User: The target is a Tat pathway signal protein from Gammaproteobacteria: MIKRRTFVQGAMVSAGMSLLPASHAADMRTSLQKSDLVYITALKSDGKESSCQSEIWYVWDGADIYVCTATTAWRTRAAKKGLDRSRIWVGDVGNWQSSGGKYKDLPALEAATSVISDTNTHQMALERFGSKYTMAWITYGPIFRKGLADGSRSLIRYRPLTI

The starting design is a 92-residue minibinder: MKLDLSPEFIEKYQKLTGFSLEEAKEVLKELGQKLQDPKIRNAFINAKKIVLKHGPDSEETKKYLKKTFGVDDEAEARDKLIFLIRNIPLNQ

Predicted complex (target, then binder):
């Protein structure tokens, strides 16, 4: 199927994914390096989006996305219960609910999701958060450090599958 | 800049945050180092003026803290920041 007026989802997806892989990857990495936020949803076992979606701070280390959030938060609980895939949109269009779904027009990726207990990785992530969110880190730095140390916060790693 | 903080200040900060004495001292030492940056120091000075004029719970204060310090209406982070703003001895 080629060049029909009627949109065919499969052909459009194939063309988009195969046209310029290096250019697409560079655009996504640029977005990850520059964005203040990401929007994340957990994927259900059938690959469909869950109802849990929100914007959140993140750090990017060139390979993985890290988020530090409450251990009781939906993202942490989903990962601990075995929902190991997430969809991530990279950008900042404000609060996810009030955006009217505009964040879904942002560059998107899917990622393997895991909760990270390694203290060296915690320290690396804390350093990157402090470098990225310098003003906010005055308040949130101690909160994140103590939360990771006492288990009230969890570090979640999102490893891109489709970058 | 090293902050010259009383034992009473440190005790109040511990009770507010739940930090151990060592955690509280380290956090406040780091804050003192950050306050050497004029951008950060001026942000605290301006925040103090806004809190004094409008009160800690006013919409004006909430807007400034969100814009300048990235702190939403989350009470835990906001209360800790307001404590620091009100009690850190800075020149006006």
């Amino acid at each position: 199927m080629i060049k029909r007026r009627t949109f065919v989802q499969g052909a459009m997806v194939s063309a988009g994914m195969s046209l310029l892989p290096a250019s697409h990857a560079a655009d996504m990495r640029t977005s990850l390096q520059k964005s203040d936020l990401v929007y994340i949803t957990a994927l259900k076992s059938d690959g469909k989006e869950s109802s849990c979606q929100s914007e959140i701070w993140y750090v990017w280390d060139g390979a993985d996305i890290y988020v530090c959030t409450a251990t009781t938060a939906w993202r942490t609980r989903a990962a601990k219960k075995g929902l190991d895939r997430s969809r991530i949109w990279v950008g900042d269009v404000g609060n996810w609910q009030s955006s009217g779904g505009k964040y879904k027009d942002l560059p998107a990726l899917e990622a393997a999701t895991s909760v990270i207990s390694d203290t060296n990785t915690h320290q690396m992530a804390l350093e990157r958060f402090g470098s990225k969110y310098t003003m906010a880190w005055i308040t949130y730095g101690p909160i994140f450090r103590k939360g990771l140390a006492d288990g009230s916060r969890s570090l979640i790693r999102y490893r891109p599958l489709t970058i | 800049m090293k902050l010259d903080l009383s034992p009473e200040f440190i005790e109040k900060y511990q009770k507010l945050t739940g930090f151990s004495l060592e955690e509280a001292k380290e956090v406040l030492k780091e804050l003192g180092q950050k306050l050497q940056d004029p951008k950060i120091r001026n942000a605290f000075i301006n925040a103090k003026k806004i809190v004094l004029k409008h009160g800690p719970d006013s919409e004006e204060t909430k807007k400034y803290l969100k814009k300048t310090f990235g702190v939403d209406d989350e009470a835990e982070a906001r209360d800790k920041l307001i404590f620091l703003i009100r009690n850190i001895p800075l020149n006006q």

Where do they meet?

Reply: The site is mostly a helical stretch of the target, offering hydrophobic M135, W137, I138, P142 and I143 alongside A136, T139, Y140 and the basic R145 and K146. Target W57, in a loop, and R153, in a strand, complete it. Every structure and outcome here is a computed view of the interface, not a laboratory measurement.

User: Are the binder replacements L31→G and K34→R expected to enhance or reduce affinity?

Reply: They are expected to reduce it, so the starting design remains the running best. In binder helix 2, L31 grazes target I138, and K34 grazes target W137 and I138. The variant has no reliable pose. Glycine may weaken the helix, but the two effects cannot be separated.

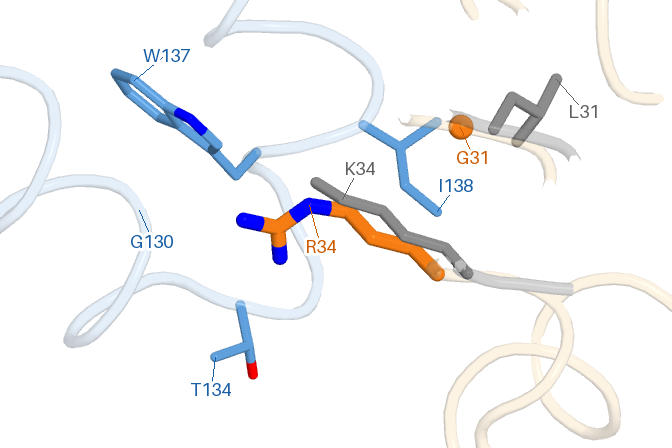
L31→G and K34→R near target G130, T134, W137 and I138, with old side chains gray, new ones orange and target residues blue. Dashes in these pictures mark polar contacts in a single prediction; the discussion ignores those that don't recur across predictions.

User: What is the expected outcome of E74→F relative to the running best?

Reply: Binding is likely impaired. From a binder loop, E74 hydrogen-bonds to target Y140 and forms a salt bridge with target R153. Phenylalanine can do neither and finds no lasting contact. Binder L81 gains packing on target T139, apparently too little to compensate.

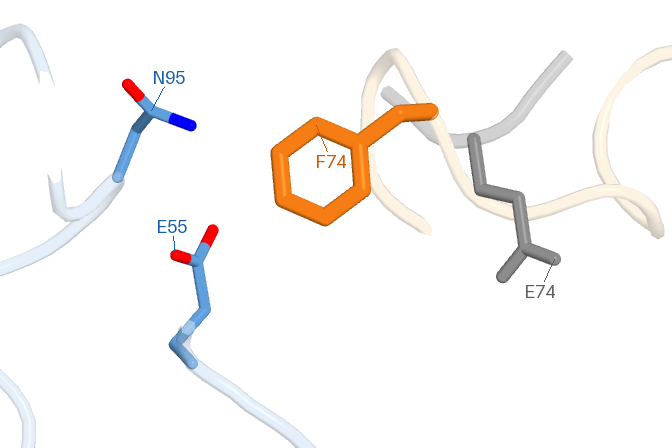
E74→F near target E55 and N95, with the old binder laid onto the new pose.

User: Are F44→I and F69→Y tolerated without loss of affinity?

Reply: No, a large loss is predicted. F44 in binder helix 3 rests against target I138, while F69 in helix 4 covers target M135 and I138. The variant cannot be placed confidently. Removing one ring and adding a hydroxyl to the other may spoil this hydrophobic patch.

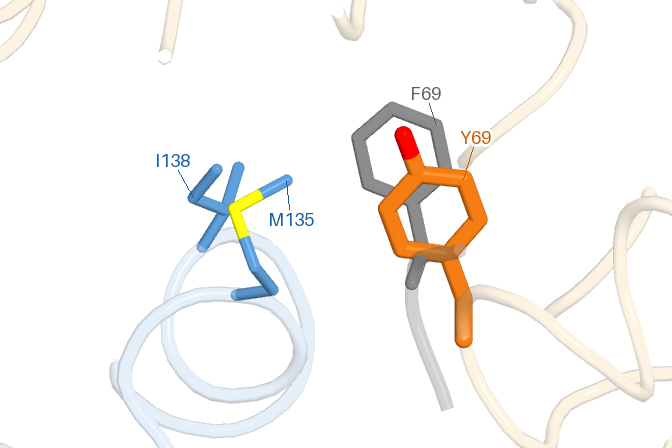
F69→Y near target M135 and I138, with the variant laid onto the earlier pose.

User: In which direction do K34→V and G70→L shift affinity?

Reply: Downward; affinity likely drops. Binder K34 lightly touches target W137 and I138, and loop residue G70 skims target W57, A136 and Y140. No dependable pose emerges afterward. Valine suits helices poorly, and leucine may crowd or strain the loop, so either could contribute.

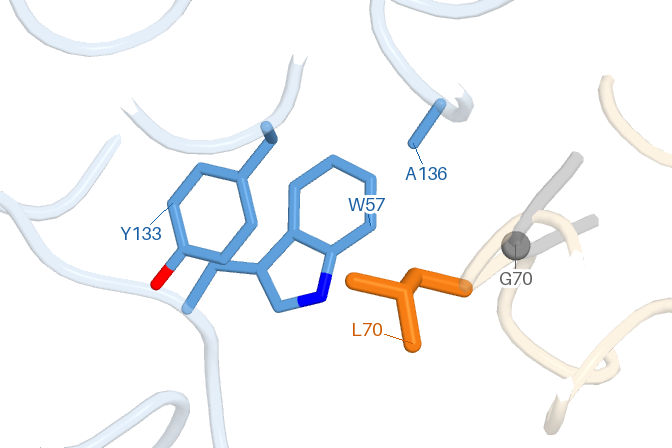
G70→L near target W57, Y133 and A136.

User: Is binding lost with F44→I and T68→W?

Reply: Yes, predicted binding declines sharply. Binder F44 lies against target I138, whereas T68 in helix 4 only brushes target M135. The new contacts are uncertain. F44→I appears in both sharp losses so far, which casts suspicion on it without isolating it.

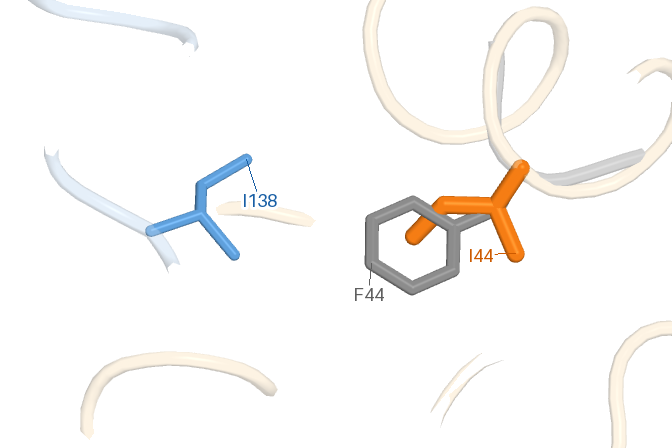
F44→I near target I138, with the variant laid onto the earlier pose.

User: Would you expect K34→Y and E59→P to destabilise the complex?

Reply: No, the complex is likely stabilised, and both replacements enter the running best. Where lysine only grazes the target, Y34 packs against target I138, although binder F69 loses its contact there. Position 59 in binder helix 4 has no stable contact before or after. An aromatic ring plausibly suits this hydrophobic surface better than a charge, but proline may also contribute.

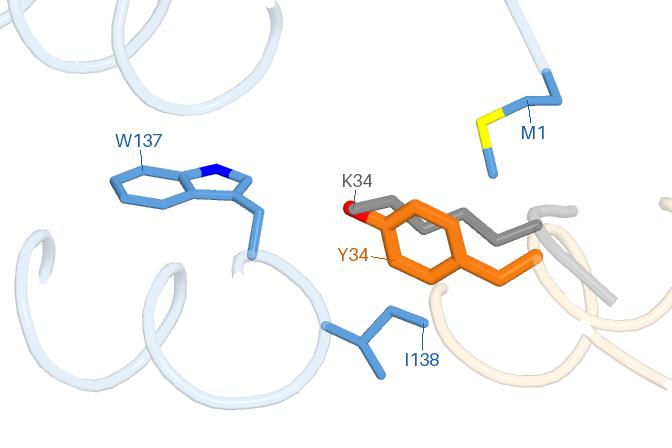
K34→Y near target M1, W137 and I138.

User: Should F19→H with V27→L enhance affinity or reduce it?

Reply: The pair is expected to reduce it. Binder loop residue F19 lies against target P142 and K146, but histidine keeps only K146, and the salt bridge from binder E23 to that lysine disappears. In helix 2, L27 retains valine's contact with target P142. The contacts point toward position 19, without clearing leucine.

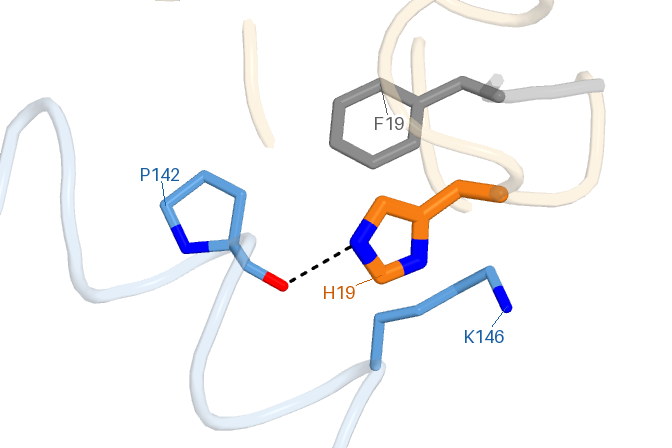
F19→H near target P142 and K146.

User: How is I40→Y expected to compare with the running best?

Reply: Binding is likely much impaired. I40 in binder helix 3 nestles against target M135 and I138, and the tyrosine variant has no trustworthy pose. A larger ring with a polar tip may not fit that space.

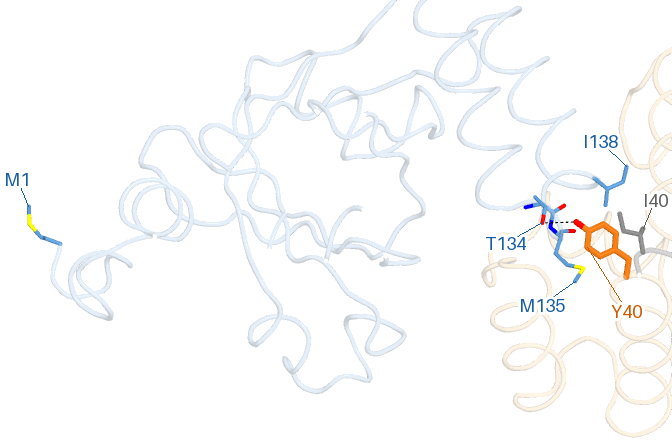
I40→Y near target M1, T134, M135 and I138.

User: Is V71→F tolerated without loss of affinity?

Reply: No, predicted affinity falls steeply. Binder loop residue V71 packs against target Y140. With phenylalanine the pose shifts, and the ring only skims target W57 and Y140, suggesting that the extra bulk unseats the binder.

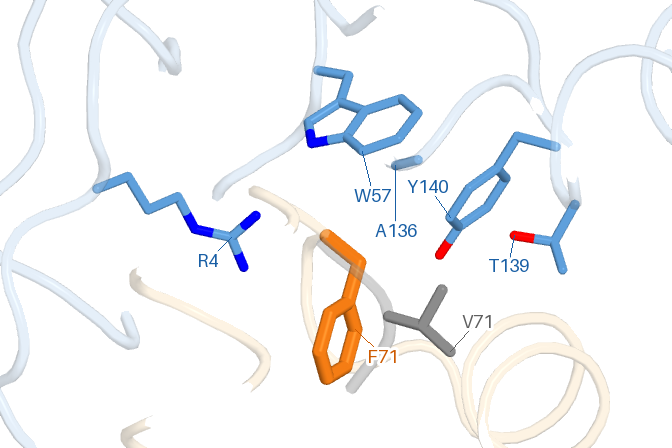
V71→F near target R4, W57, A136, T139 and Y140.

User: Which way does L84→Y move affinity?

Reply: Upward; affinity likely rises, and Y84 is carried forward. L84 in binder helix 5 has no persistent target contact, whereas tyrosine packs against target T139. Its longer reach plausibly extends the interface.

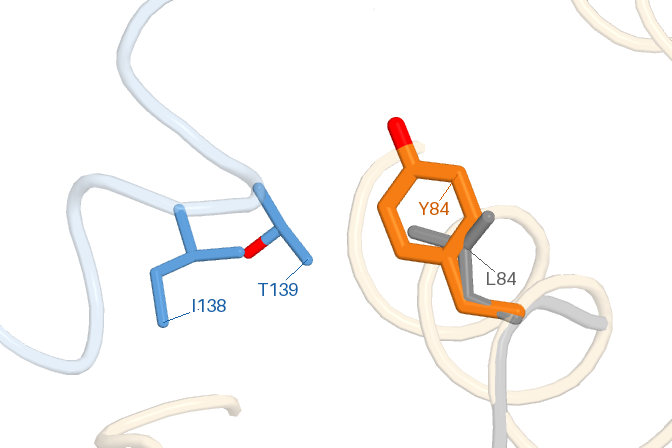
L84→Y near target I138 and T139.

User: Is binding lost with E26→Q and K80→Q?

Reply: No, a gain is predicted, and both join the running best. Position 26 in binder helix 2 has no steady contact either way, and Q80 in helix 5 packs against target I143 as lysine does. Binder L81 and Y84 actually lose their packing on target T139, so the contacts do not explain the gain.

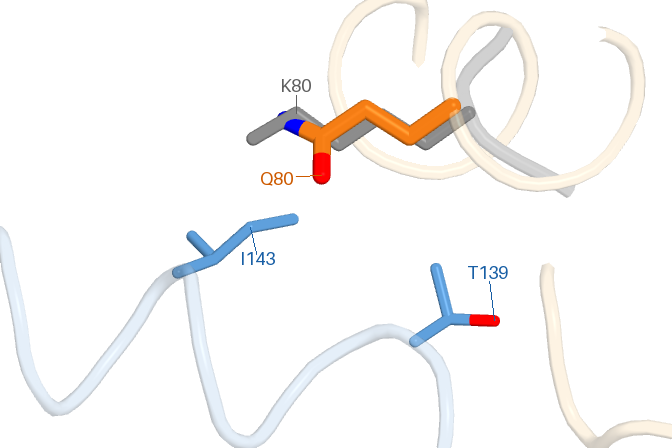
K80→Q near target T139 and I143.

User: Would E30→Q with L31→A destabilise the complex?

Reply: Yes, it is likely strongly destabilised. In binder helix 2, E30 forms a salt bridge with target R145, which neutral glutamine hardly touches. Packing also rearranges: binder A31 and Y84 settle against target I138, Y34 against target W137 and L81 against target T139, while binder I40 loses I138. The missing charge pair may outweigh the additions, though neither replacement is isolated.

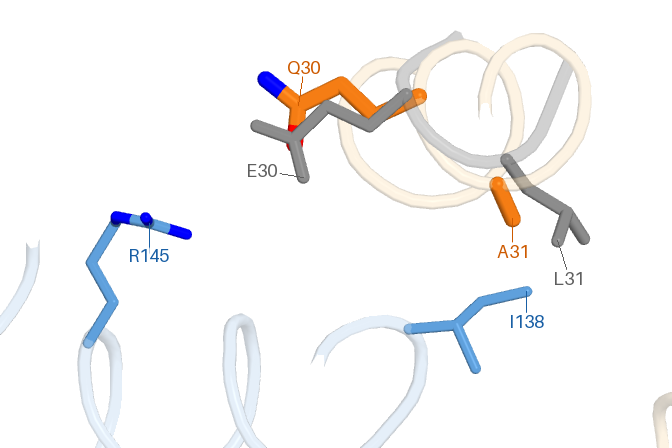
E30→Q and L31→A near target I138 and R145.

User: Is F19→I expected to enhance or reduce affinity?

Reply: It is expected to reduce it greatly. Like histidine, isoleucine keeps target K146 but loses target P142, and the binder's E23 salt bridge goes too. Binder V71 also leaves target Y140, while L81 and Y84 regain target T139. A six-membered ring may be needed to span the proline and lysine.

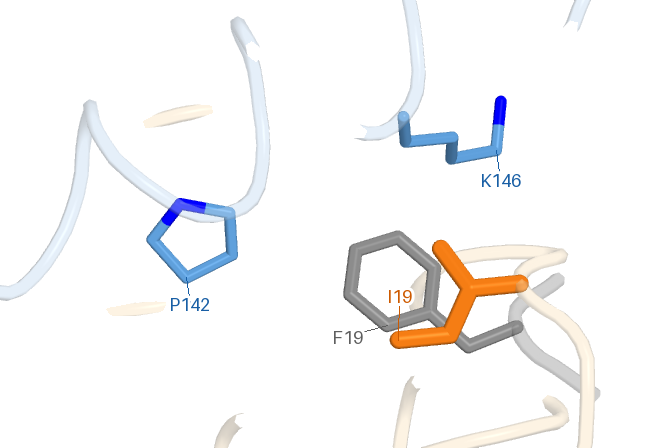
F19→I near target P142 and K146.

User: What outcome is expected from F19→Y with E74→D?

Reply: Binding is likely comparable, and the running best stands. Binder Y19 keeps both target P142 and K146. E74, by now without its salt bridge to target R153, hydrogen-bonds to target Y140, and the shorter aspartate packs against that residue instead.

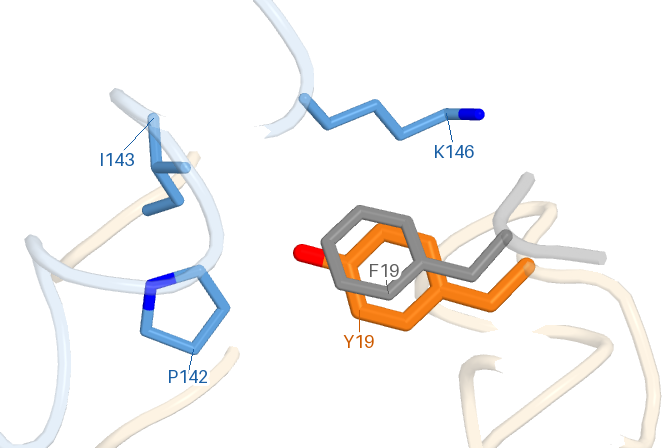
F19→Y, from the paired variant, near target P142, I143 and K146.

User: Is F19→Y alone tolerated?

Reply: Yes, with predicted affinity about unchanged, so F19 stays. Tyrosine covers target P142 and K146 as phenylalanine does, consistent with their shared ring doing the work. This also suggests that E74→D is roughly neutral in the previous variant.

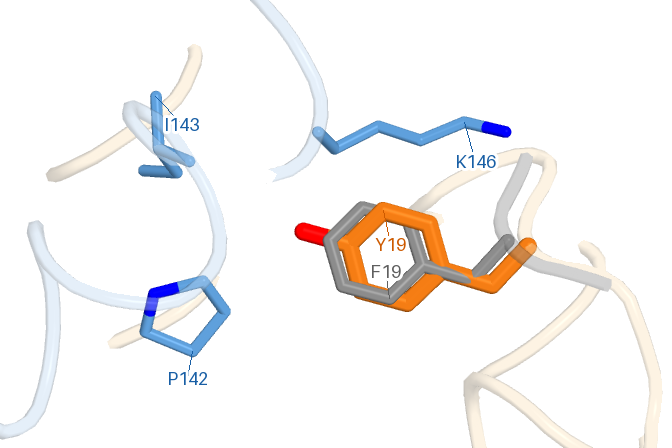
F19→Y near target P142, I143 and K146.

User: In which direction do F19→I and F44→I together shift affinity?

Reply: Downward; affinity likely drops a long way. Binder I19 again keeps target K146 without P142, and the E23 salt bridge breaks. I44 only grazes target I138, where phenylalanine packs. Binder L31 and F69 close onto target I138, and Y34 onto target W137, without rescuing the design. Since F19→I alone is already very damaging, the share due to F44→I is unclear.

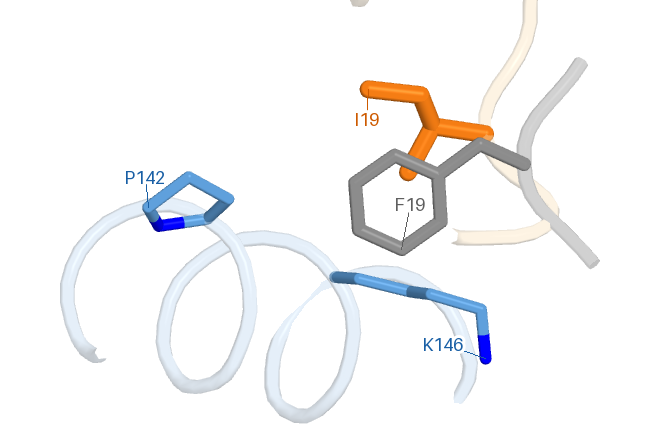
F19→I, from the paired variant, near target P142 and K146.

User: Is binding lost with K49→R?

Reply: No, it is predicted to be preserved, and the running best keeps K49. Neither side chain at this position in binder helix 3 makes lasting contact with the target, and the charge is the same, which probably explains the indifference.

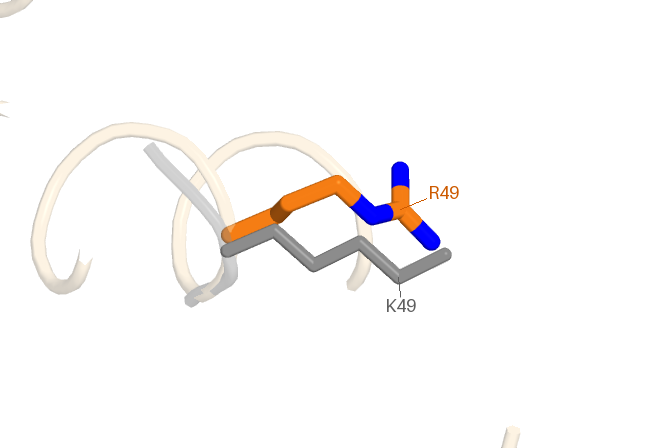
K49→R, with no target residue close enough to be drawn.

User: Which design is best overall?

Reply: The one carrying E26→Q, K34→Y, E59→P, K80→Q and L84→Y: MKLDLSPEFIEKYQKLTGFSLEEAKQVLKELGQYLQDPKIRNAFINAKKIVLKHGPDSPETKKYLKKTFGVDDEAEARDQLIFYIRNIPLNQ

It is predicted to bind far better than the start, and its modelled interface is confident.

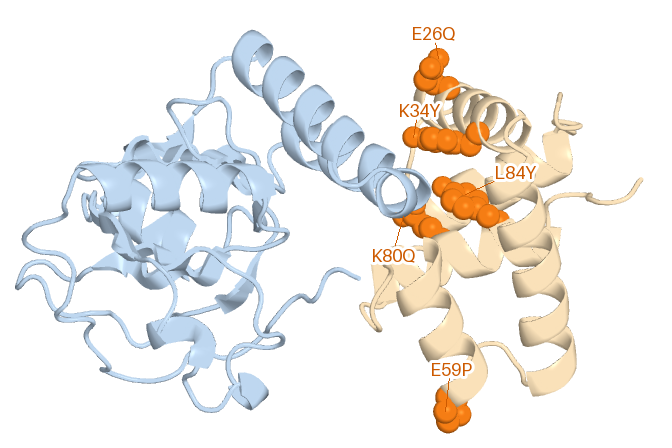
The final complex, with the target pale blue, the binder pale orange and side chains that differ from the start as orange spheres.

User: What does this target want from a binder?

Reply: The predictions favor hydrophobic cover over target M135 and I138, supplied by binder I40 and the aromatic Y34, F44 and F69. They favor phenylalanine or tyrosine at binder position 19 across target P142 and K146, with V27 also on the proline, and acidic E23 and E30 facing target K146 and R145. Target Y140 suits the binder's compact V71 and A77 and either acidic residue at 74, while binder E76 and Q80 lie against target I143. Tyrosine is also favored at binder position 84, although its contact with target T139 does not persist in the final design.

The predictions disfavor bulky rings at binder positions 40 and 71, isoleucine at 19 and phenylalanine at 74. On the weaker evidence of paired replacements, they also argue against histidine at 19, neutralising E30, shrinking L31, enlarging G70 or removing the ring of F44.